Engineer: A methionine lies amid the helical face this site presents, with an aspartate beside it. The target is a DUF3077 domain-containing protein from Pseudomonas, and the binder is a 78-residue minibinder.

Target: MKQLRAEPETAGVTSFSGCNLDGQSLFKVNPEVPVSDALEHASCLMDCANKLAVMAACELEDPGAALWAVHYLNEMAKALVDDVTTGVFIASKGAK

Starting binder: SDEELLRELRRAIARGERLFARARDPRQRYLVYSNVYLRIRVVYLKLYLRHGEDSEPVREVRELLREFQEFVAEERRR

In silico complex, binder last:
């Protein structure tokens, strides 16, 4: 038994990785993932992004690929945090 | 614990502020800002779920966010 009270879950509505001028996105956060799991994954993504950002700023002569990797990891983390925020909001307002 | 979350967040903010001040490329500055902002949001959500919106730990995270945003605004004016 995971919890006696309902844990908020991802809403499944946040899209990311825009791919064209029409604003279409390639990926979307899956719904119904526990917030605690989603936030832990977001933290891992941000840790990886931070390490690459330090490498790009301090160690690499040509940081281009590292900066793109930082961008994509941050984009994924942002999508998770945004979707969690939406999921928490829904749980707070739709308590039925 | 709450104190461990806040301590780790303060360290992450301080590290991000140093990186932001050193970065000359606008893209690097944006990525550093985004990373720190997201870390603040994660800690906010964890403490919000534990204690609710009107709790002392959540107010402290809001203050940390405000201070970080003031730092960034000041760096952009230089």
């Amino acid at each position: 038994m995971k919890q006696l009270r309902a844990e908020p879950e991802t809403a499944g509505v946040t899209s990311f990785s825009g791919c064209n001028l029409d604003g279409q996105s390639l990926f979307k956060v899956n719904p119904e993932v526990p917030v605690s799991d989603a936030l832990e994954h977001a933290s891992c993504l941000m840790d990886c992004a931070n390490k690459l950002a330090v490498m790009a700023a301090c160690e690499l002569e040509d940081p281009g690929a590292a900066l793109w990797a930082v961008h994509y990891l941050n984009e994924m983390a942002k999508a998770l945090v945004d979707d969690v925020t939406t999921g928490v909001f829904i749980a707070s307002k739709g308590a039925k | 614990s709450d104190e461990e979350l806040l301590r780790e967040l303060r360290r992450a903010i301080a590290r991000g502020e140093r990186l932001f001040a050193r970065a000359r490329d606008p893209r690097q500055r944006y990525l550093v800002y985004s990373n720190v902002y997201l870390r603040i949001r994660v800690v906010y959500l964890k403490l919000y779920l534990r204690h609710g919106e009107d709790s002392e730990p959540v107010r402290e995270v809001r203050e940390l966010l405000r201070e970080f945003q003031e730092f960034v605004a000041e760096e952009r004016r230089r």

Analyst: That methionine is the target's M46, and the binder's second helix lies across it. Every structure and outcome here comes from computed models, not measurement.

Engineer: With the starting binder as parent, is the L31F, L49Q mutant better, worse or the same?

Analyst: Far worse in prediction, with no reliable pose. In the parent, L31 rests on the target's V70 and H71, and L49 on its V88. A ring may crowd the first spot, or glutamine may be too polar for the second.

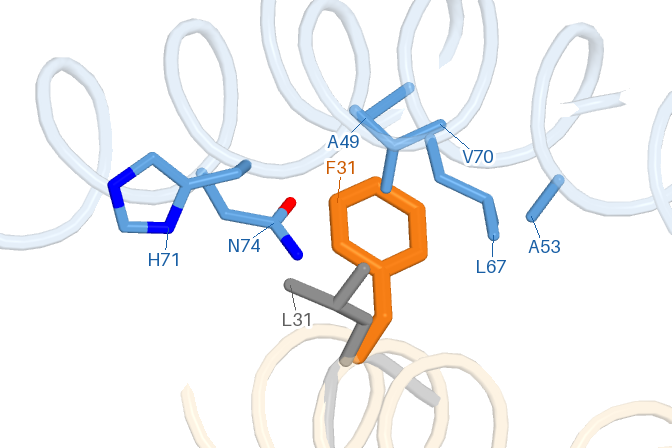
L31F laid onto the parent's pose near the target's V70, H71 and N74, with the old side chain gray, the new orange and target residues blue. Dashes in these pictures mark polar contacts in a single prediction; the text follows the consensus of the predictions, so the two can differ.

Engineer: How would you classify the effect of N35Q with L49F?

Analyst: Predicted binding is sharply decreased, and the complex is uncertain. The parent's N35 hydrogen-bonds to the target's N74 and M46 backbone. A longer amide may overshoot them, though phenylalanine could also fit poorly against the target's V88.

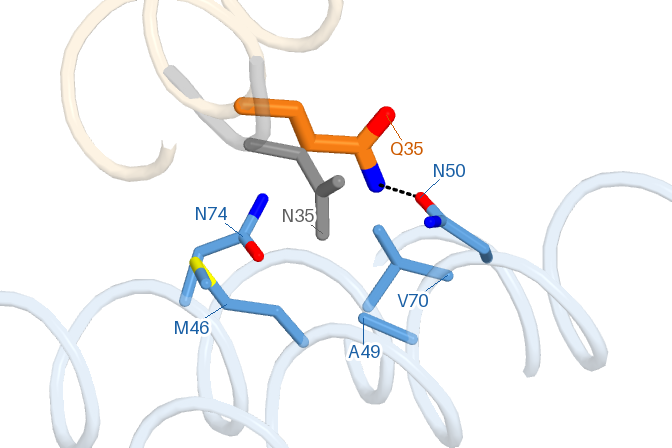
N35Q beside the target's M46, N50 and N74.

Engineer: Would you keep or drop L19F with K46R?

Analyst: Keep it as the new parent; modelled binding improves. On the first helix, position 19 moves its contact from the target's V54 to A57, while the binder's R46 only grazes the target's L39, E40 and S43. The ring's reach may help, but neither swap is isolated.

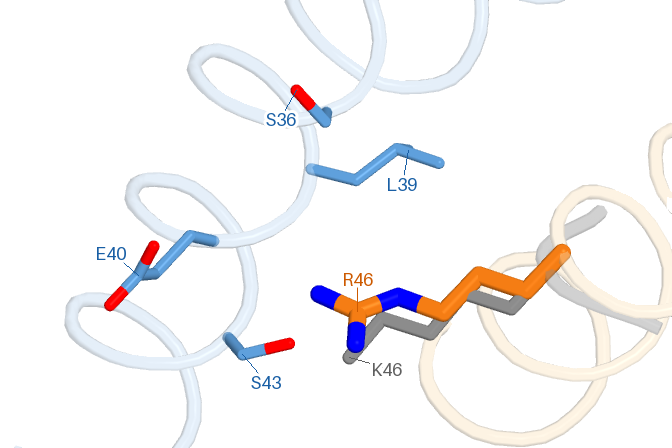
K46R near the target's L39, E40 and S43.

Engineer: Should I expect A12K with R27W to leave binding intact or change it?

Analyst: Change it for the better, the models say, so both carry forward. K12 forms a salt bridge with the target's D47, where alanine made no lasting contact. W27 lies against the target's L67 and H71, whereas arginine only brushed W68 and H71. Charge pairing and added burial could both contribute.

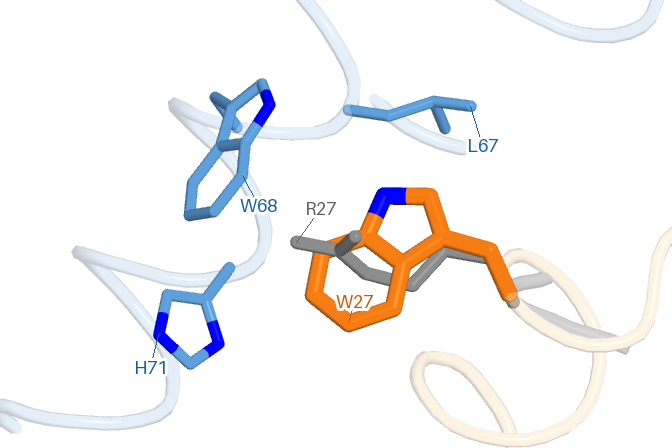
R27W beside the target's L67, W68 and H71.

Engineer: How does R15H, L38M, R39H compare with that parent?

Analyst: Worse, as predicted. H15 gains a hydrogen bond to the target's N50, but M38 loses leucine's contact with its A77. H39 still touches the target's M46, without arginine's backbone hydrogen bond or salt bridge to D47. The losses seem to outweigh the gain.

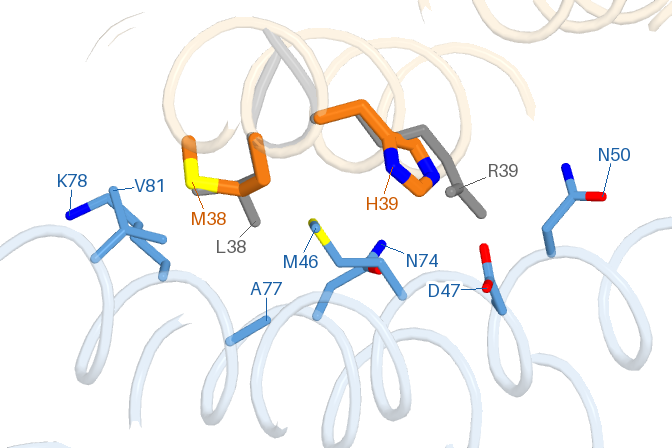
L38M and R39H near the target's M46, D47, A77 and V81.

Engineer: Is binding increased, decreased or unchanged by N35M with L38V?

Analyst: Decreased in the model. M35 nestles among the target's M46, A49, N50, V70 and N74 but gives up asparagine's hydrogen bonds, and the shorter V38 misses the target's V81. The binder's S34 picks up a bond to N74 as L31 loses its own. Greasy contact may be a poor substitute for that polar anchor.

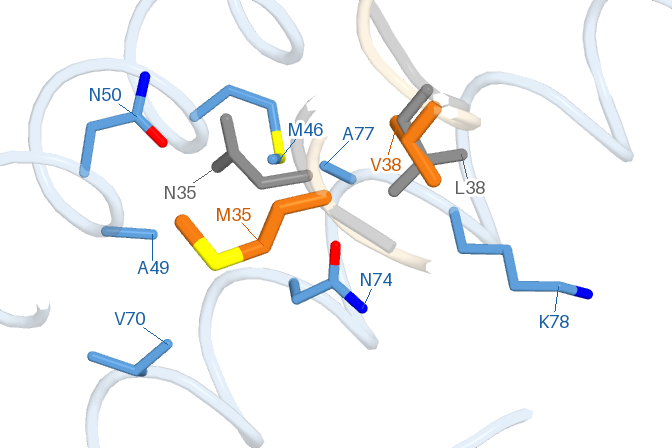
N35M and L38V among the target's M46, N50, N74 and A77.

Engineer: Is R39D with L49N one to keep?

Analyst: Drop it; predicted binding suffers badly, and no dependable pose emerges. Aspartate puts a negative charge where arginine paired with the target's D47, probably causing repulsion. Asparagine also removes the leucine covering the target's V88.

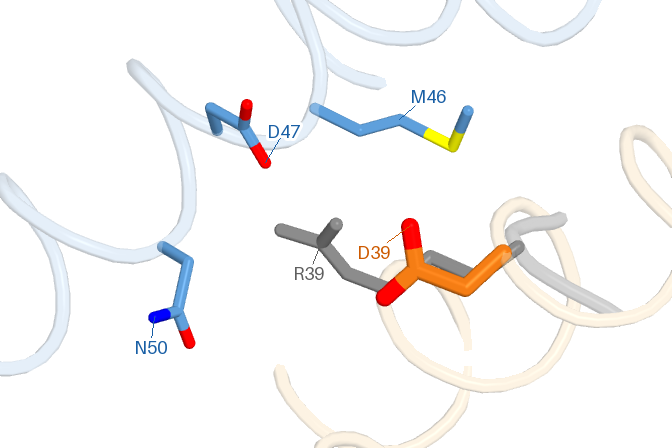
R39D laid onto the parent's pose near the target's M46, D47 and N50.

Engineer: Does F19L with N35Q leave binding intact?

Analyst: It changes the prediction for the worse. L19 only skims the target's N50 and V54, where phenylalanine covered A53, V54 and A57. Q35 bonds to the backbone of the target's A49 instead of to M46 and N74, so the extra carbon appears to misplace the amide.

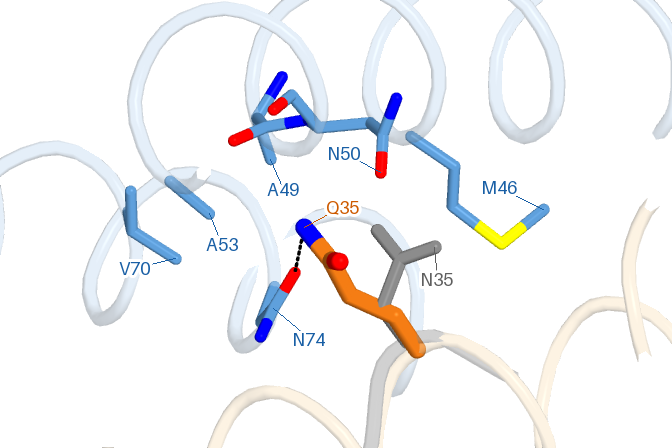
N35Q near the target's M46, A49, N50 and N74.

Engineer: Is N35D with L45A better, worse or the same?

Analyst: Far worse by prediction, without a credible pose. Aspartate matches asparagine's size but cannot donate a hydrogen bond to a backbone carbonyl. Alanine, meanwhile, probably falls short of the target's L39, which the binder's L45 touches.

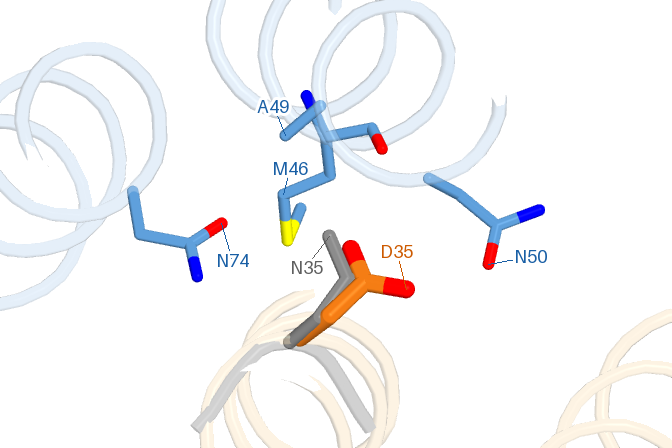
N35D laid onto the parent's pose beside the target's M46 and N74.

Engineer: How do you classify L31Y, N35L and L38S together?

Analyst: Expected binding is greatly decreased, and the binder has no settled placement. Tyrosine adds bulk by the target's V70, leucine removes the side-chain bonds to its M46 and N74, and serine withdraws packing from its A77, K78 and V81. Any could be responsible.

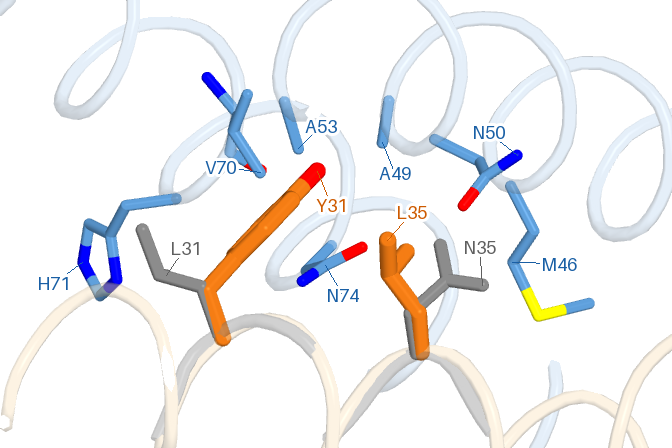
L31Y and N35L laid onto the parent's pose near the target's M46, V70, H71 and N74.

Engineer: Keep or drop F19V, L31M, L38V?

Analyst: Drop it; modelled binding falls steeply and the pose is unresolved. All three stay hydrophobic, but the valines shorten the reach toward the target's A57 and V81, and methionine changes the fit against its V70. Shape seems to matter as well as greasiness.

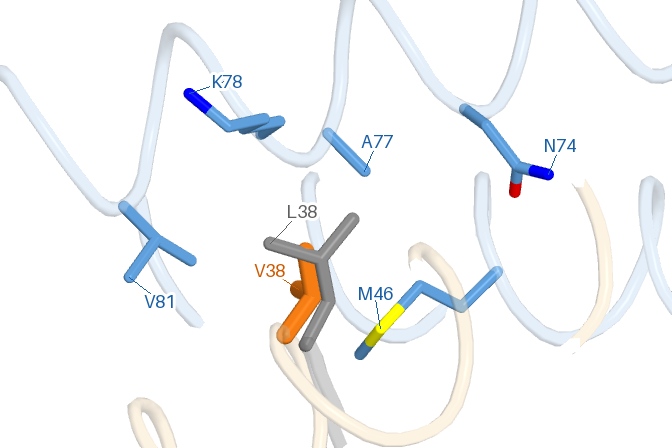
L38V near the target's M46, A77, K78 and V81.

Engineer: Would R15S, Q28F and R39N change binding?

Analyst: For the better, in prediction, making this the parent. Glutamine at 28 touched the target's L67; phenylalanine also covers A53 and A57, whose small side chains leave room for a ring. That plausibly drives the gain, since position 15 has no stable contact either way, and N39 keeps its contact with the target's M46 but loses arginine's polar bonds.

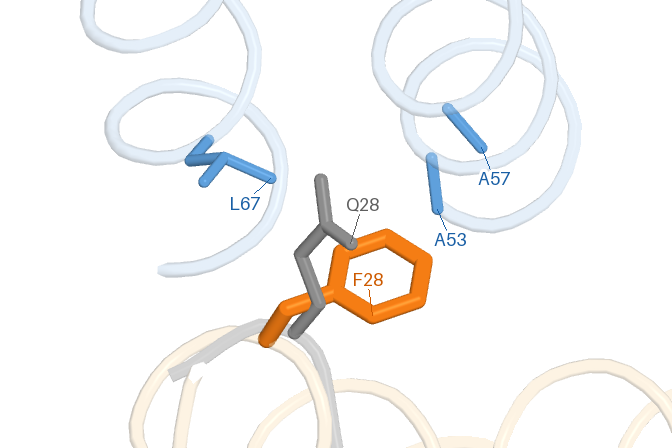
Q28F beside the target's A53, A57 and L67.

Engineer: How does K12A with W27R compare?

Analyst: Predicted binding is worse. The salt bridge to the target's D47 disappears, and R27 touches its L67 but not H71. The binder's L31 also slips off L67, although F28 gains the target's A56 and P63. This supports the K12 and W27 pair without separating them.

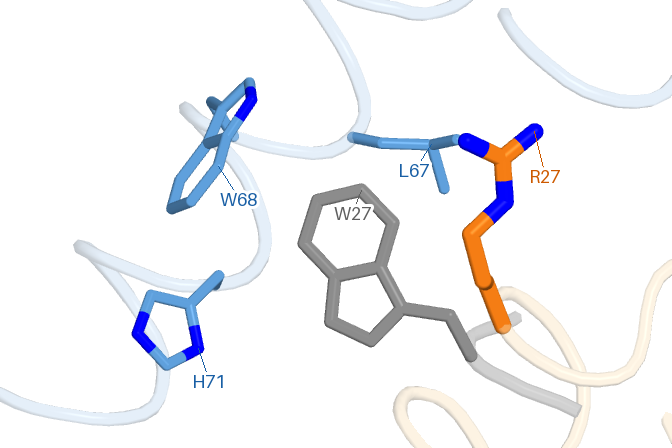
W27R near the target's L67, W68 and H71.

Engineer: What is the effect of F19L with N39R?

Analyst: Computed binding is essentially unchanged, so the parent stays. R39 regains the bond to the target's M46 backbone and the bridge to D47, while L19 holds the target's V54 but loses A57. The effects may cancel, or both may be small.

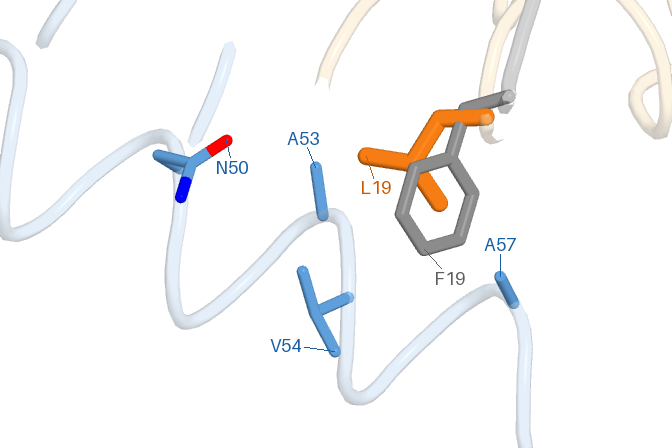
F19L near the target's A53, V54 and A57.

Engineer: Would you keep F19L with R22Y?

Analyst: Keep it; predicted binding improves, and it becomes the parent. L19 again holds only the target's V54, but Y22 now lies against A57 and hydrogen-bonds to its backbone, where arginine had no regular partner. Tyrosine is the likelier source of the gain, replacing the lost ring contact and adding a polar one.

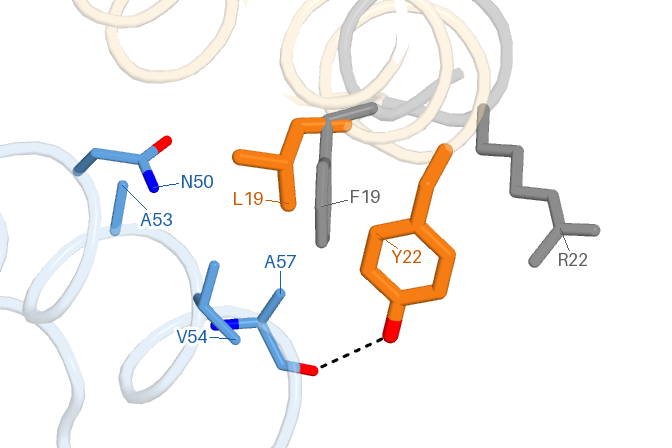
F19L and R22Y beside the target's V54 and A57.

Engineer: Should W27R with F28L leave binding intact?

Analyst: Roughly intact, in the models, and the parent stands. L28 covers the same target residues as phenylalanine: A53, A56, A57 and L67. Yet R27 makes little contact, and Y22 loses its hydrogen bond. The contacts don't explain why this costs so little, though it suggests tryptophan is dispensable here.

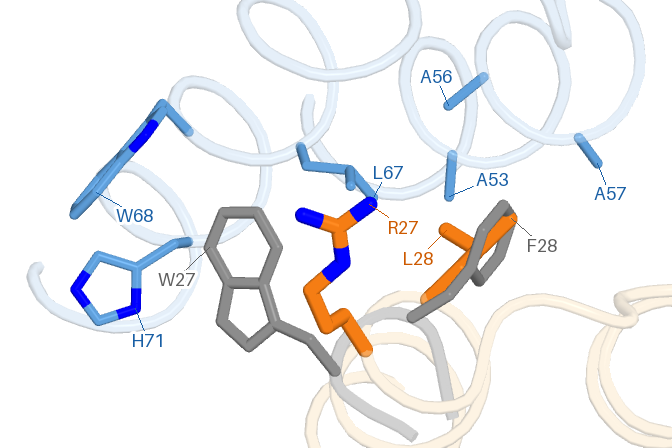
F28L and W27R near the target's A53, A57, L67 and H71.

Engineer: Is K12R with F28R better, worse or the same?

Analyst: Worse in prediction. R12 preserves the bridge to the target's D47, but R28 touches only its L67, abandoning the alanines, and the binder's W27 loses L67. A charged side chain probably suits that nonpolar patch poorly.

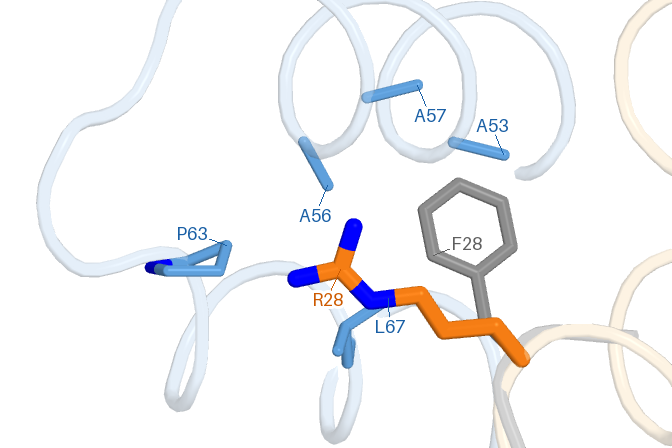
F28R near the target's A53, A56, A57 and L67.

Engineer: Which design comes out best overall?

Analyst: The parent that gained Y22, predicted to bind far better than the start, with a confidently modelled interface. It carries A12K, R15S, R22Y, R27W, Q28F, R39N and K46R, with leucine restored at 19.

Final binder: SDEELLRELRRKIASGERLFAYARDPWFRYLVYSNVYLNIRVVYLRLYLRHGEDSEPVREVRELLREFQEFVAEERRR

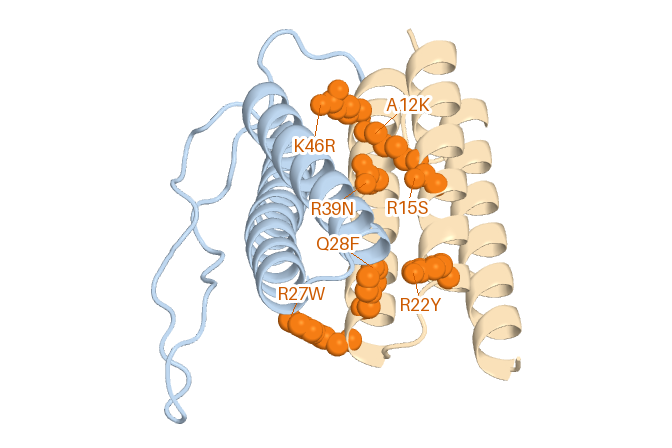
The final complex, with the target pale blue, the binder pale orange and side chains differing from the start as orange spheres.

Engineer: What does this target want from a binder?

Analyst: The predictions favor a second helix centered on N35, bonded to the target's M46 backbone and N74, and flanked by leucines at 31 and 38. Every mutant altering those positions fares worse, though always with other swaps present. Further along, the binder's V42, L45, Y48 and L49 cover the target's L39 and V88, while R41 engages its D82 and T85.

The models also favor phenylalanine or leucine at 28 over the target's alanine patch, tyrosine at 22 against its A57, and a positive charge at 12 facing its D47. Position 27 tolerates tryptophan or arginine, and 39 asparagine or arginine. They argue, less directly, against acid near the target's D47, charge at 28, shrinking 38 or 45, and polar residues at 49.